# Reviewing a minibinder for an archease domain-containing protein

A proline flanked by two glutamates marked this site on the archease domain-containing protein from Candidatus Glassbacteria. Beside that loop lay strands bearing tyrosines, a leucine and an isoleucine, and a lysine-rich stretch near the N-terminus. All structures and outcomes here were computed, and none was measured experimentally.

Target sequence: MKKKKWALFEHTADLGLYIYGRDRRELYEAAAGALMAQITAPEKIRPARERIVELSADSPEALLRDWMAEILYLCNALGWLTAEAGIESLTGNTLKAVLRGEALDSQRHEIGAEIKAVTWHRLKIEKLEPEGILRATVVLDV

Starting binder, 78 residues: SPKQTISPEDLEEMKRFGREVTGTEEDRAEFERLVEEGDYLEALRLLARLWLKYPIAENIEEFIDFLQRMNRELKAQQ

Modelled complex:
Amino acid sequence: MKKKKWALFEHTADLGLYIYGRDRRELYEAAAGALMAQITAPEKIRPARERIVELSADSPEALLRDWMAEILYLCNALGWLTAEAGIESLTGNTLKAVLRGEALDSQRHEIGAEIKAVTWHRLKIEKLEPEGILRATVVLDV
Amino acid sequence: SPKQTISPEDLEEMKRFGREVTGTEEDRAEFERLVEEGDYLEALRLLARLWLKYPIAENIEEFIDFLQRMNRELKAQQ
Repeated sequence: MKKKKWALFEHTADLGLYIYGRDRRELYEAAAGALMAQITAPEKIRPARERIVELSADSPEALLRDWMAEILYLCNALGWLTAEAGIESLTGNTLKAVLRGEALDSQRHEIGAEIKAVTWHRLKIEKLEPEGILRATVVLDV
Repeated sequence: SPKQTISPEDLEEMKRFGREVTGTEEDRAEFERLVEEGDYLEALRLLARLWLKYPIAENIEEFIDFLQRMNRELKAQQ
């Protein structure tokens, strides 16, 4: 059973996410799960095939947005669903990750929300006390 | 020496989160010990560590807000 490290928050017409992690690697992995959970039932996605993703950005927030945007692009443009995301390396604001998933199968996958974009609106990563929990705030355009 | 102080309402909320946060029997016993001894700051830190390790909580935002507020208030007593 996958552990949930995200929560929805109230927002006007868009979909707001708080995403949590002990460090940035865990935060970005949780972000992939949070996004996919808004799209379909994550347990219905088989981790059957791998894809490598390599991204660089100017800040941790920009990298988070670009990471989630890449996963959304795979879904919306290529019909490929991410079941699992593993960050293999995260150095500065450059990541390499392995995504495991499969092509959309209309007989098995039921698409929930139509997500148009991962926005820059209110995008931030903050360190919360006690124990230094990382929280990302991300707004999705639906 | 004087124990840390929290309101009865906050103590009940802390105990409620202690029941909701996943952990081993040893973790729960340690939490109960810290609360019984009035070491509420360490009890709070234990809740945060357990949540990070076992992050299944229904009311994540209420929990996080509680952690942050209580941390500020308890540290102010030092």

The binder approached with helix 3, helix 4 and the loop between them. Residues numbered 44 to 71 below are the binder's, and all others are the target's. Each mutant was built on and compared with the best design so far, called the template.

## 1. Position 68

The first swap, glutamine 68 to serine, shortened a helix 4 residue that rested against the target's Leu128. It was likely a setback for binding. The mutant had no reliable placement on the target, perhaps because serine was too short to reach the leucine.

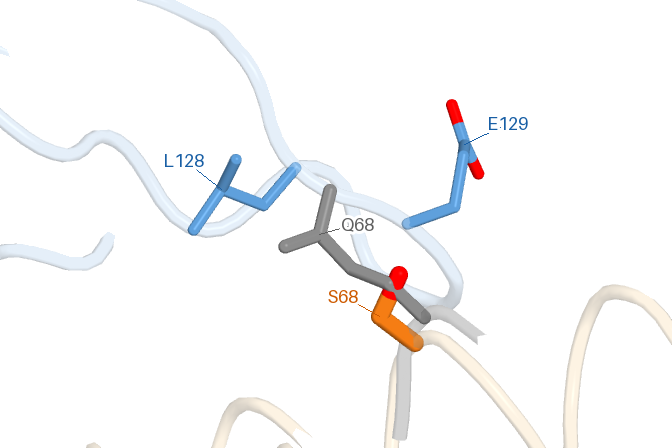
Glutamine 68 to serine near Leu128 and Glu129, with the old side chain gray, the new one orange and target residues blue. In every panel, a dashed line is a polar contact in that particular model; the text counts only contacts that most of the models share.

## 2. Positions 45 and 56

Arginine 45 to tryptophan replaced a helix 3 contact with Glu131, while isoleucine 56 to leucine altered a loop contact with Lys3. These swaps were expected to lower affinity sharply. No trustworthy complex emerged, though losing a positive charge beside the glutamate may have contributed.

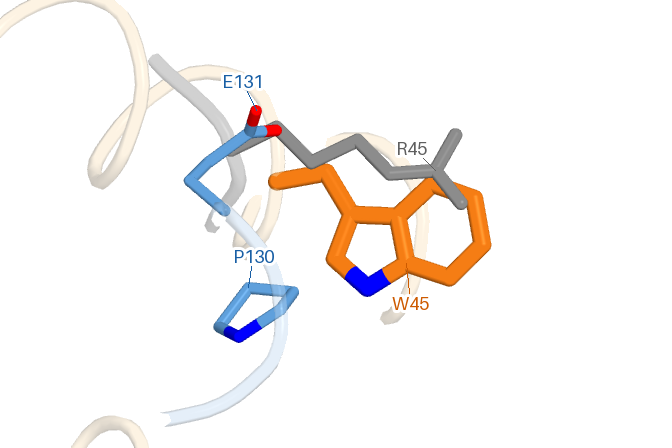
Arginine 45 to tryptophan near Pro130 and Glu131.

## 3. Positions 56 and 68

Isoleucine 56 to valine and glutamine 68 to threonine trimmed the residues touching Lys3 and Leu128, respectively. Were the binder to take on both, the predicted result would be a large loss of binding. Its position became uncertain. Threonine may have shared serine's short reach, and it also suits helices poorly.

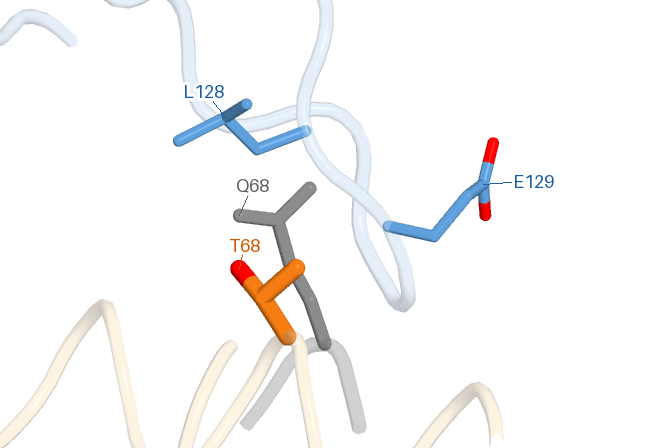
Glutamine 68 to threonine near Leu128 and Glu129.

## 4. Positions 55 and 68

Proline 55 to threonine changed a loop residue lying against Lys3 and Lys5, and glutamine 68 to glutamate charged the Leu128 contact. Against the template, this mutant was predicted to bind far more weakly. It found no convincing fit. Glutamate kept glutamine's length but may have been repelled by Glu129, if the loop swap was not responsible.

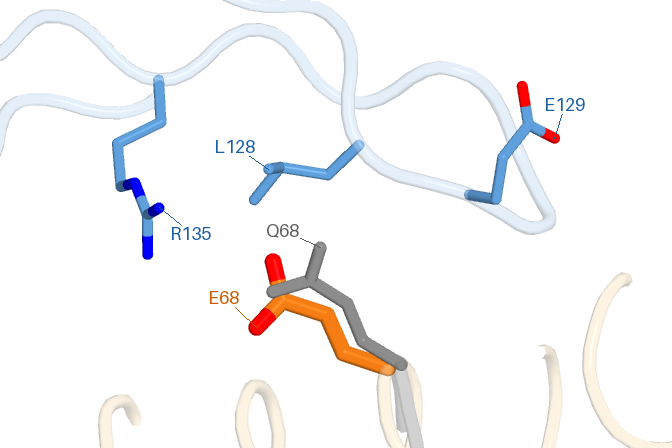
Glutamine 68 to glutamate near Leu128, Glu129 and Arg135.

## 5. Position 48

Alanine 48 to valine enlarged a small helix 3 residue that met Glu131. Should the binder carry it, predicted affinity would hold about steady. Valine contacted Pro130, Gly132 and Ile133, and Ile64 and Leu67 gained packing, but Arg45 and Arg49 lost Glu131, including Arg49's salt bridge. Gains and losses apparently cancelled, and alanine stayed.

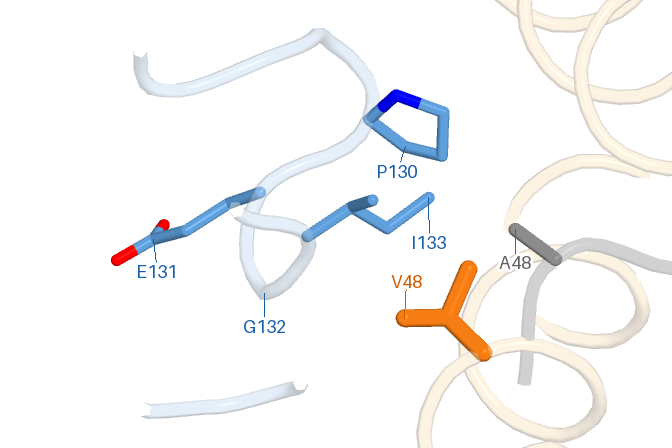
Alanine 48 to valine among Pro130, Glu131, Gly132 and Ile133.

## 6. Positions 60 and 67

In helix 4, isoleucine 60 to leucine reshaped a contact with Ala7 and Tyr20, and leucine 67 to glutamate replaced a residue grazing Glu129, Pro130 and Ile133. The pair was likely a major setback. No dependable arrangement was found. Altered branching against Tyr20 or an acid near the acidic loop could each have been the cause.

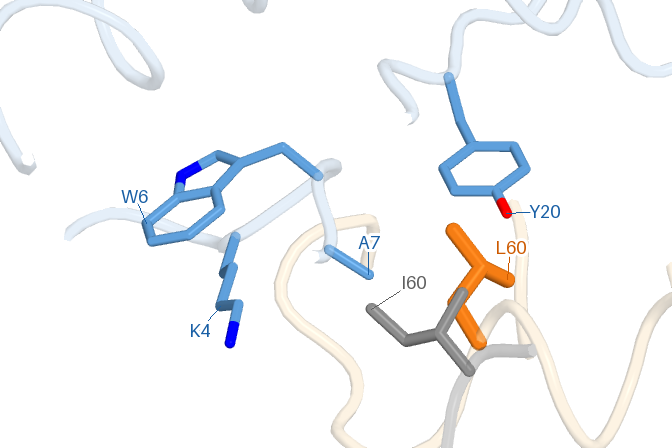
Isoleucine 60 to leucine, laid onto the earlier design's pose, near Lys4, Trp6, Ala7 and Tyr20.

## 7. Positions 55 and 71

Proline 55 to glycine removed the ring beside Lys3 and Lys5, while asparagine 71 to tyrosine enlarged a helix 4 contact with Pro130. These swaps were expected to raise affinity greatly, and the mutant became the template.

Tyr71 covered both Glu129 and Pro130, plausibly because aromatic rings pack well on proline. Gly55 only brushed the lysines, but Trp51 gained Lys5, perhaps through a more flexible loop, while Ile60 lost Ala7. Neither swap could be credited alone.

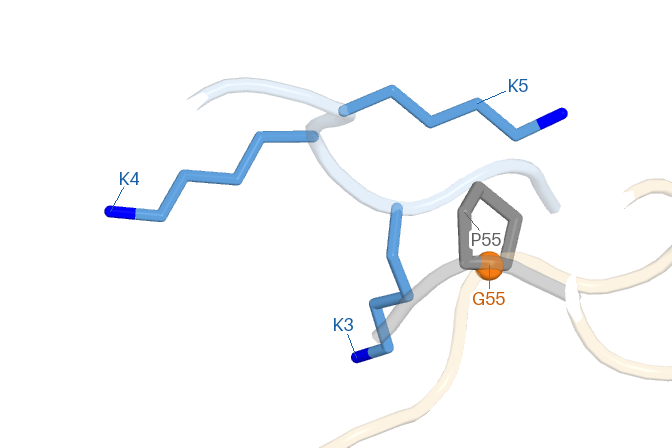
Proline 55 to glycine beside Lys3, Lys4 and Lys5.

## 8. Positions 55 and 60

Glycine 55 to alanine added a methyl group where the loop skimmed the lysines, and isoleucine 60 to lysine charged a residue packed on Tyr20. With both, the predicted result would be a large loss of binding.

Lys60 still met Tyr20, and Glu61 gained a hydrogen bond to Tyr20 and a salt bridge to Arg135. However, Trp51 and Leu52 lost Lys5, and Ile56 lost Lys3. The added positive charge may have repelled the target's lysines.

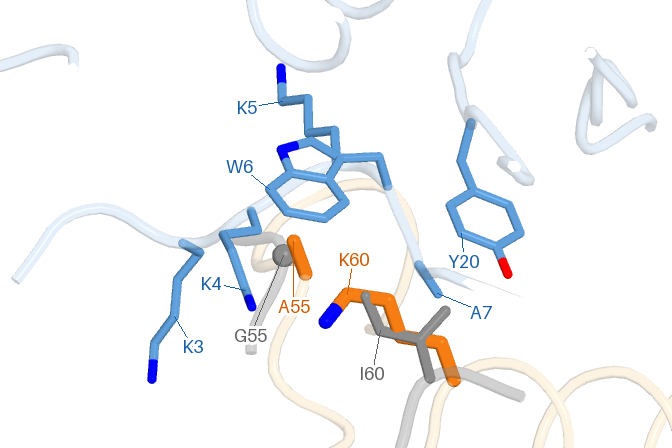
Isoleucine 60 to lysine and glycine 55 to alanine near Lys3, Lys4, Lys5 and Tyr20.

## 9. Positions 45 and 57

Arginine 45 to histidine replaced a residue that now formed a salt bridge with Glu131. Alanine 57 to valine changed a loop residue with no consistent target contact. This mutant was predicted to bind tighter than the template and replaced it.

His45 hydrogen-bonded to Glu131 and packed on both it and Pro130, so a compact polar ring seemed to suit this loop. Ile56 lost Lys3. Val57 stayed clear of the target, though an indirect contribution remained possible.

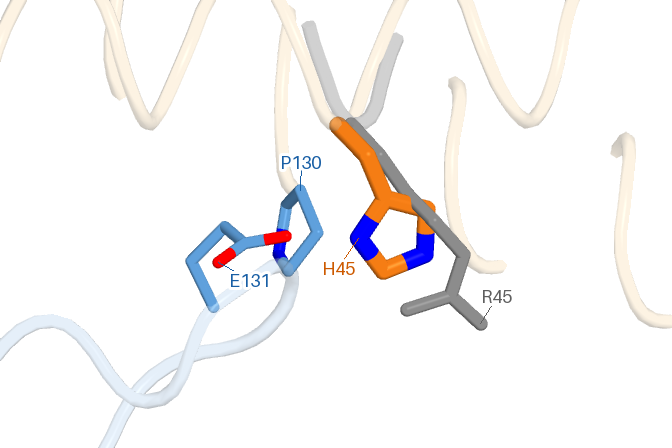
Arginine 45 to histidine beside Pro130 and Glu131.

## 10. Positions 60 and 67

Isoleucine 60 to phenylalanine put a ring where the template touched Lys4 and Tyr20, and leucine 67 to asparagine made a Pro130 contact polar. Should the binder carry both, predicted affinity would fall steeply. The mutant could not be placed with confidence. A poor fit at 60 or lost hydrophobic cover at 67 might explain it.

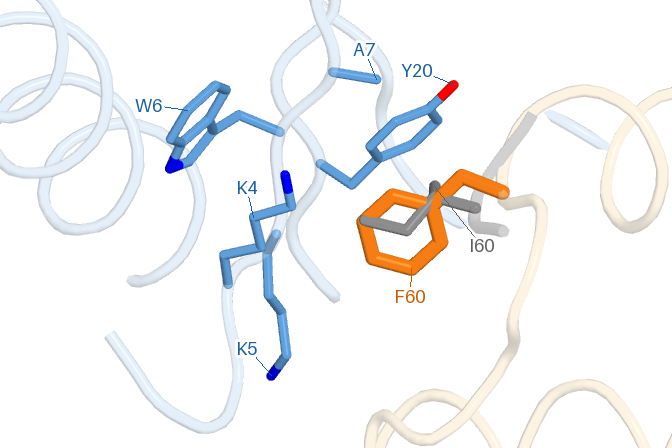
Isoleucine 60 to phenylalanine near Lys4, Lys5, Ala7 and Tyr20.

## 11. Positions 49 and 67

Arginine 49 to lysine altered helix 3's salt bridge to Glu131, and leucine 67 to phenylalanine enlarged the residue on Pro130. The combination was likely a severe setback, and it left the complex poorly defined. Keeping charge and hydrophobicity was insufficient, suggesting that shape mattered at one or both positions.

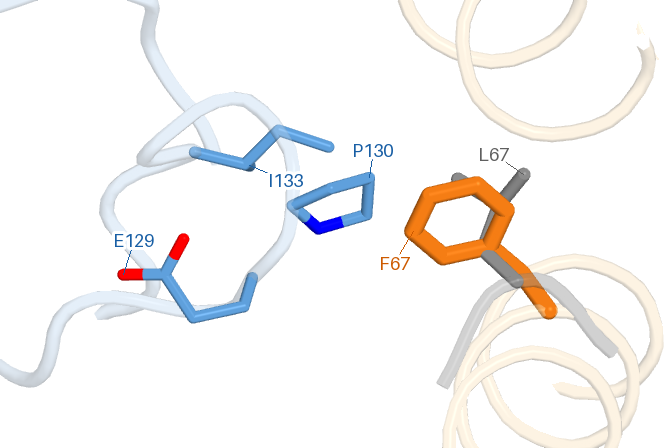
Leucine 67 to phenylalanine near Glu129, Pro130 and Ile133.

## 12. Positions 60 and 64

Isoleucine 60 to alanine and isoleucine 64 to phenylalanine redistributed bulk between two residues on Tyr20, the first also touching Lys4. The swaps were expected to lower affinity.

Both kept Tyr20, Phe64 added Leu128 and Ile133, and Asp65 formed a salt bridge with Arg135. Yet position 60 lost Lys4, Leu44 lost Pro130, and Leu52 lost its backbone hydrogen bond to Arg22. Gains along helix 4 may have come at helix 3's expense.

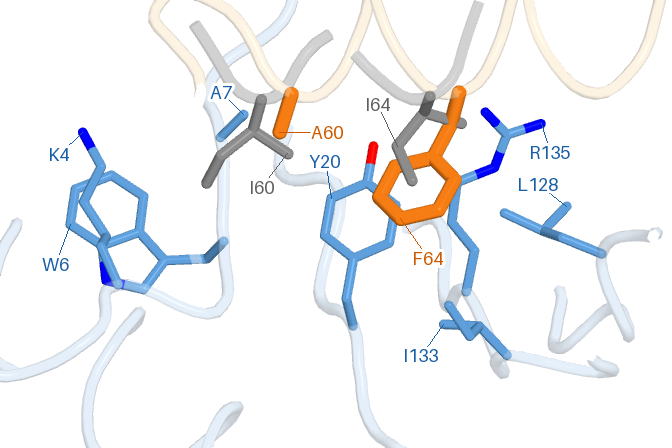
Isoleucine 64 to phenylalanine and isoleucine 60 to alanine near Lys4, Tyr20, Leu128 and Ile133.

## 13. Positions 68 and 71

Glutamine 68 to arginine changed the Leu128 contact, and tyrosine 71 to glutamate removed the ring over Glu129 and Pro130. Were the binder to take these on, a large loss of binding would be expected. No credible binding mode remained. Glu71 may have faced repulsion from Glu129, and Arg68 from Arg135.

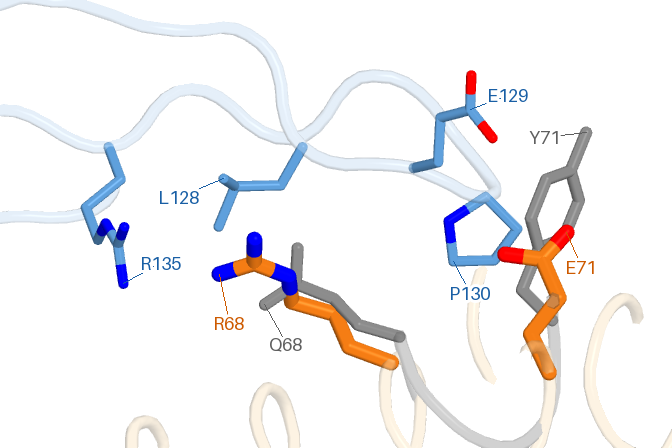
Glutamine 68 to arginine and tyrosine 71 to glutamate near Leu128, Glu129, Pro130 and Arg135.

## 14. Position 55

Glycine 55 to alanine returned alone, at the residue lightly touching Lys3, Lys4 and Lys5. Mutant and template were predicted to bind about equally, so glycine stayed.

Alanine still grazed Lys3 and Lys5. Trp51 gained a backbone hydrogen bond to Lys5, while Leu52 lost its bond to Arg22 and Ile60 lost Lys4. This tolerance, although on a later template, pointed to Lys60 as the likelier problem in mutant 8.

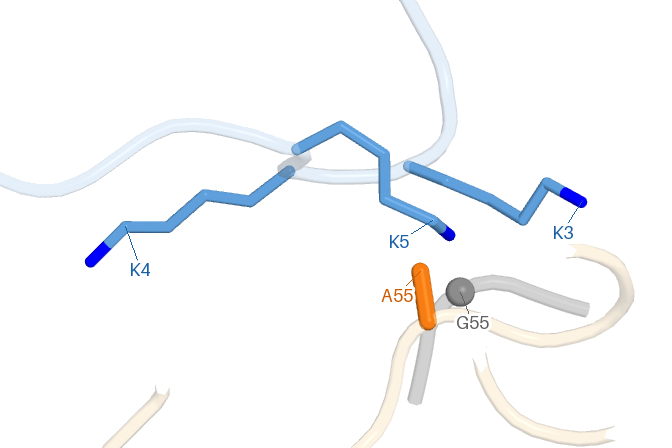
Glycine 55 to alanine beside Lys3, Lys4 and Lys5.

## 15. Position 53

Lysine 53 to arginine changed a helix 3 residue in faint contact with Arg22. With this swap, predicted affinity would hold roughly steady. Arg53 made a backbone hydrogen bond to Lys3 but remained positive in positive surroundings, which may explain the lack of benefit. The template was kept.

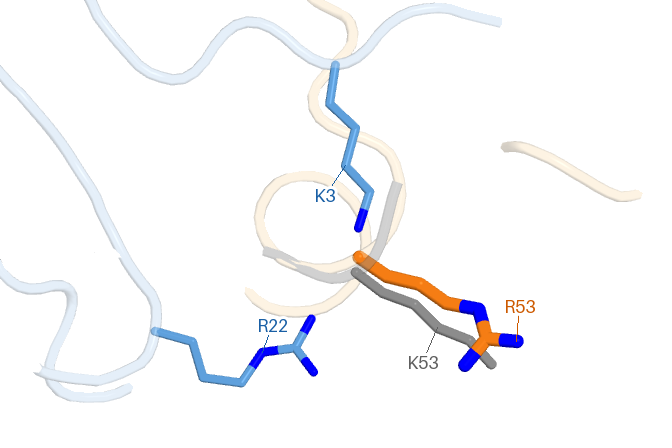
Lysine 53 to arginine near Lys3 and Arg22.

## 16. Positions 52 and 71

Leucine 52 to isoleucine altered a helix 3 residue that packed on Arg22 and Ile133 and made backbone hydrogen bonds to Lys5 and Arg22. Tyrosine 71 to histidine shrank the ring on Glu129 and Pro130. Together they were likely a major setback.

Both kept their packing partners, but those hydrogen bonds disappeared, Leu44 lost Pro130 and Ile60 lost Lys4. Branching nearer the backbone, or the smaller ring, may have unsettled the fit.

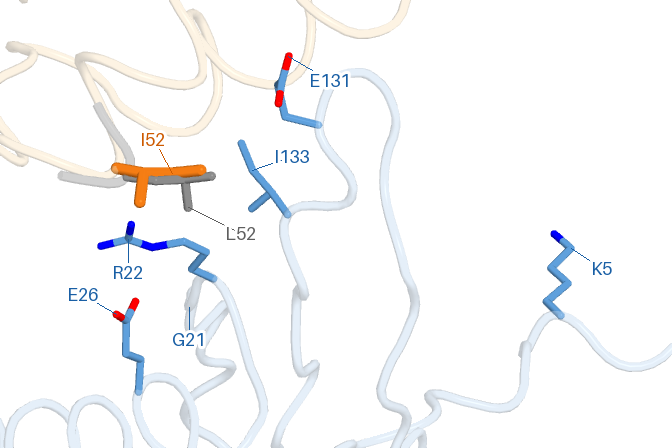
Leucine 52 to isoleucine near Lys5, Arg22, Glu131 and Ile133.

## 17. Position 53

Lysine 53 to aspartate reversed the charge of the residue brushing Arg22. The swap was expected to raise affinity, and this mutant became the template. Asp53 formed a salt bridge with Arg22, although Leu52 lost its backbone hydrogen bond to Lys5. Since arginine had changed little here, complementary charge was the likely reason.

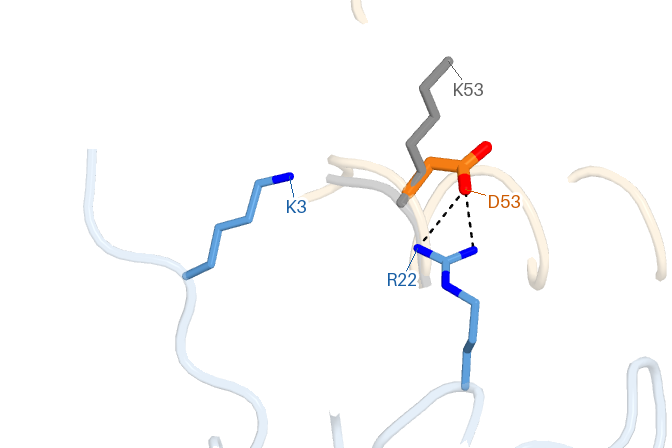
Lysine 53 to aspartate near Lys3 and Arg22.

## 18. Positions 48 and 49

Alanine 48 to phenylalanine and arginine 49 to glutamine replaced two residues packed on Glu131, the second also forming a salt bridge. With both, the predicted result would be a large loss of binding.

Phe48 reached Glu129, Pro130 and Ile133, while Gln49 merely grazed Arg22. Neither held Glu131. Valine at 48 had apparently offset a similar loss, so the ring may have been too bulky, or Arg49 needed for more than its salt bridge.

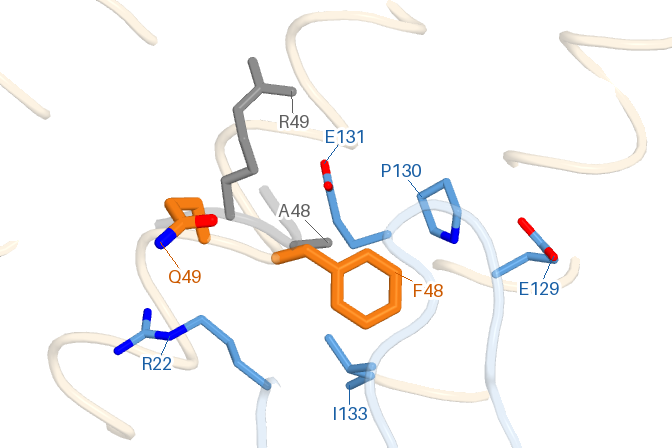
Alanine 48 to phenylalanine and arginine 49 to glutamine near Arg22, Pro130, Glu131 and Ile133.

## 19. Positions 52 and 54

Leucine 52 to arginine charged the residue on Arg22 and Ile133, and tyrosine 54 to phenylalanine removed a hydroxyl from a loop residue skimming Lys3. This mutant was predicted to bind far more weakly than the template.

Arg52 gained a salt bridge with Glu131 and moved its backbone hydrogen bond from Arg22 to Lys5, but lost Ile133. Phe54 still skimmed Lys3. Trading hydrophobic packing for a positive charge against Arg22 was a plausible cause.

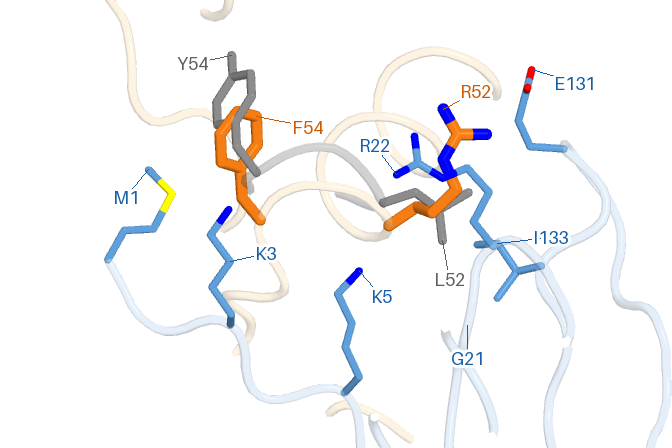
Leucine 52 to arginine and tyrosine 54 to phenylalanine near Lys3, Lys5, Arg22, Glu131 and Ile133.

## The best design

Mutant 17 was the best overall, with a confidently modelled interface and predicted binding far stronger than at the start. It carried arginine 45 to histidine, lysine 53 to aspartate, proline 55 to glycine, alanine 57 to valine and asparagine 71 to tyrosine.

Final binder: SPKQTISPEDLEEMKRFGREVTGTEEDRAEFERLVEEGDYLEALHLLARLWLDYGIVENIEEFIDFLQRMYRELKAQQ

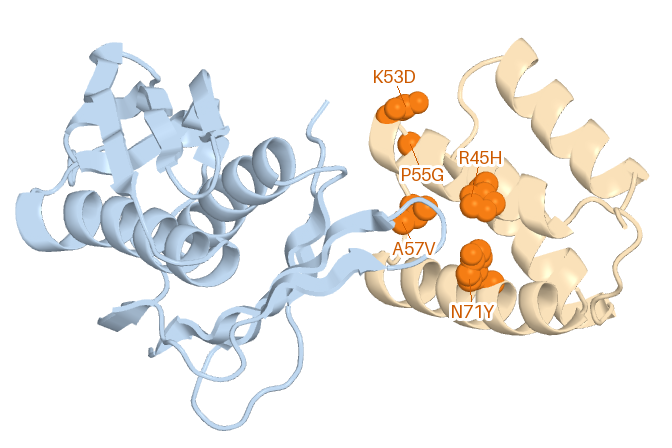
The final complex, with the target pale blue, the binder pale orange and side chains that differ from the start as orange spheres.

## What the target wanted

The predictions favored hydrophobic cover over the target's Tyr20 and Ile133, supplied by the binder's Trp51, Leu52, Ile60 and Ile64, with Glu61 on Tyr18 and Gln68 on Leu128. Around Pro130 they favored Leu44 and rings at 45 and 71. His45 and Arg49 gave Glu131 polar partners, with a small residue at 48 between them. Arg22 was best met by an acid at 53, and either glycine or alanine served at 55 beside the lysines.

They argued against shortening Gln68. Every mutant that replaced Arg49, Leu52, Ile60, Leu67 or Tyr71 also lost predicted affinity, though these swaps always came in pairs. With that caveat, the choices to avoid were acids near Glu129, positive charges at 52 or 60, and extra bulk that gained contacts while displacing established ones.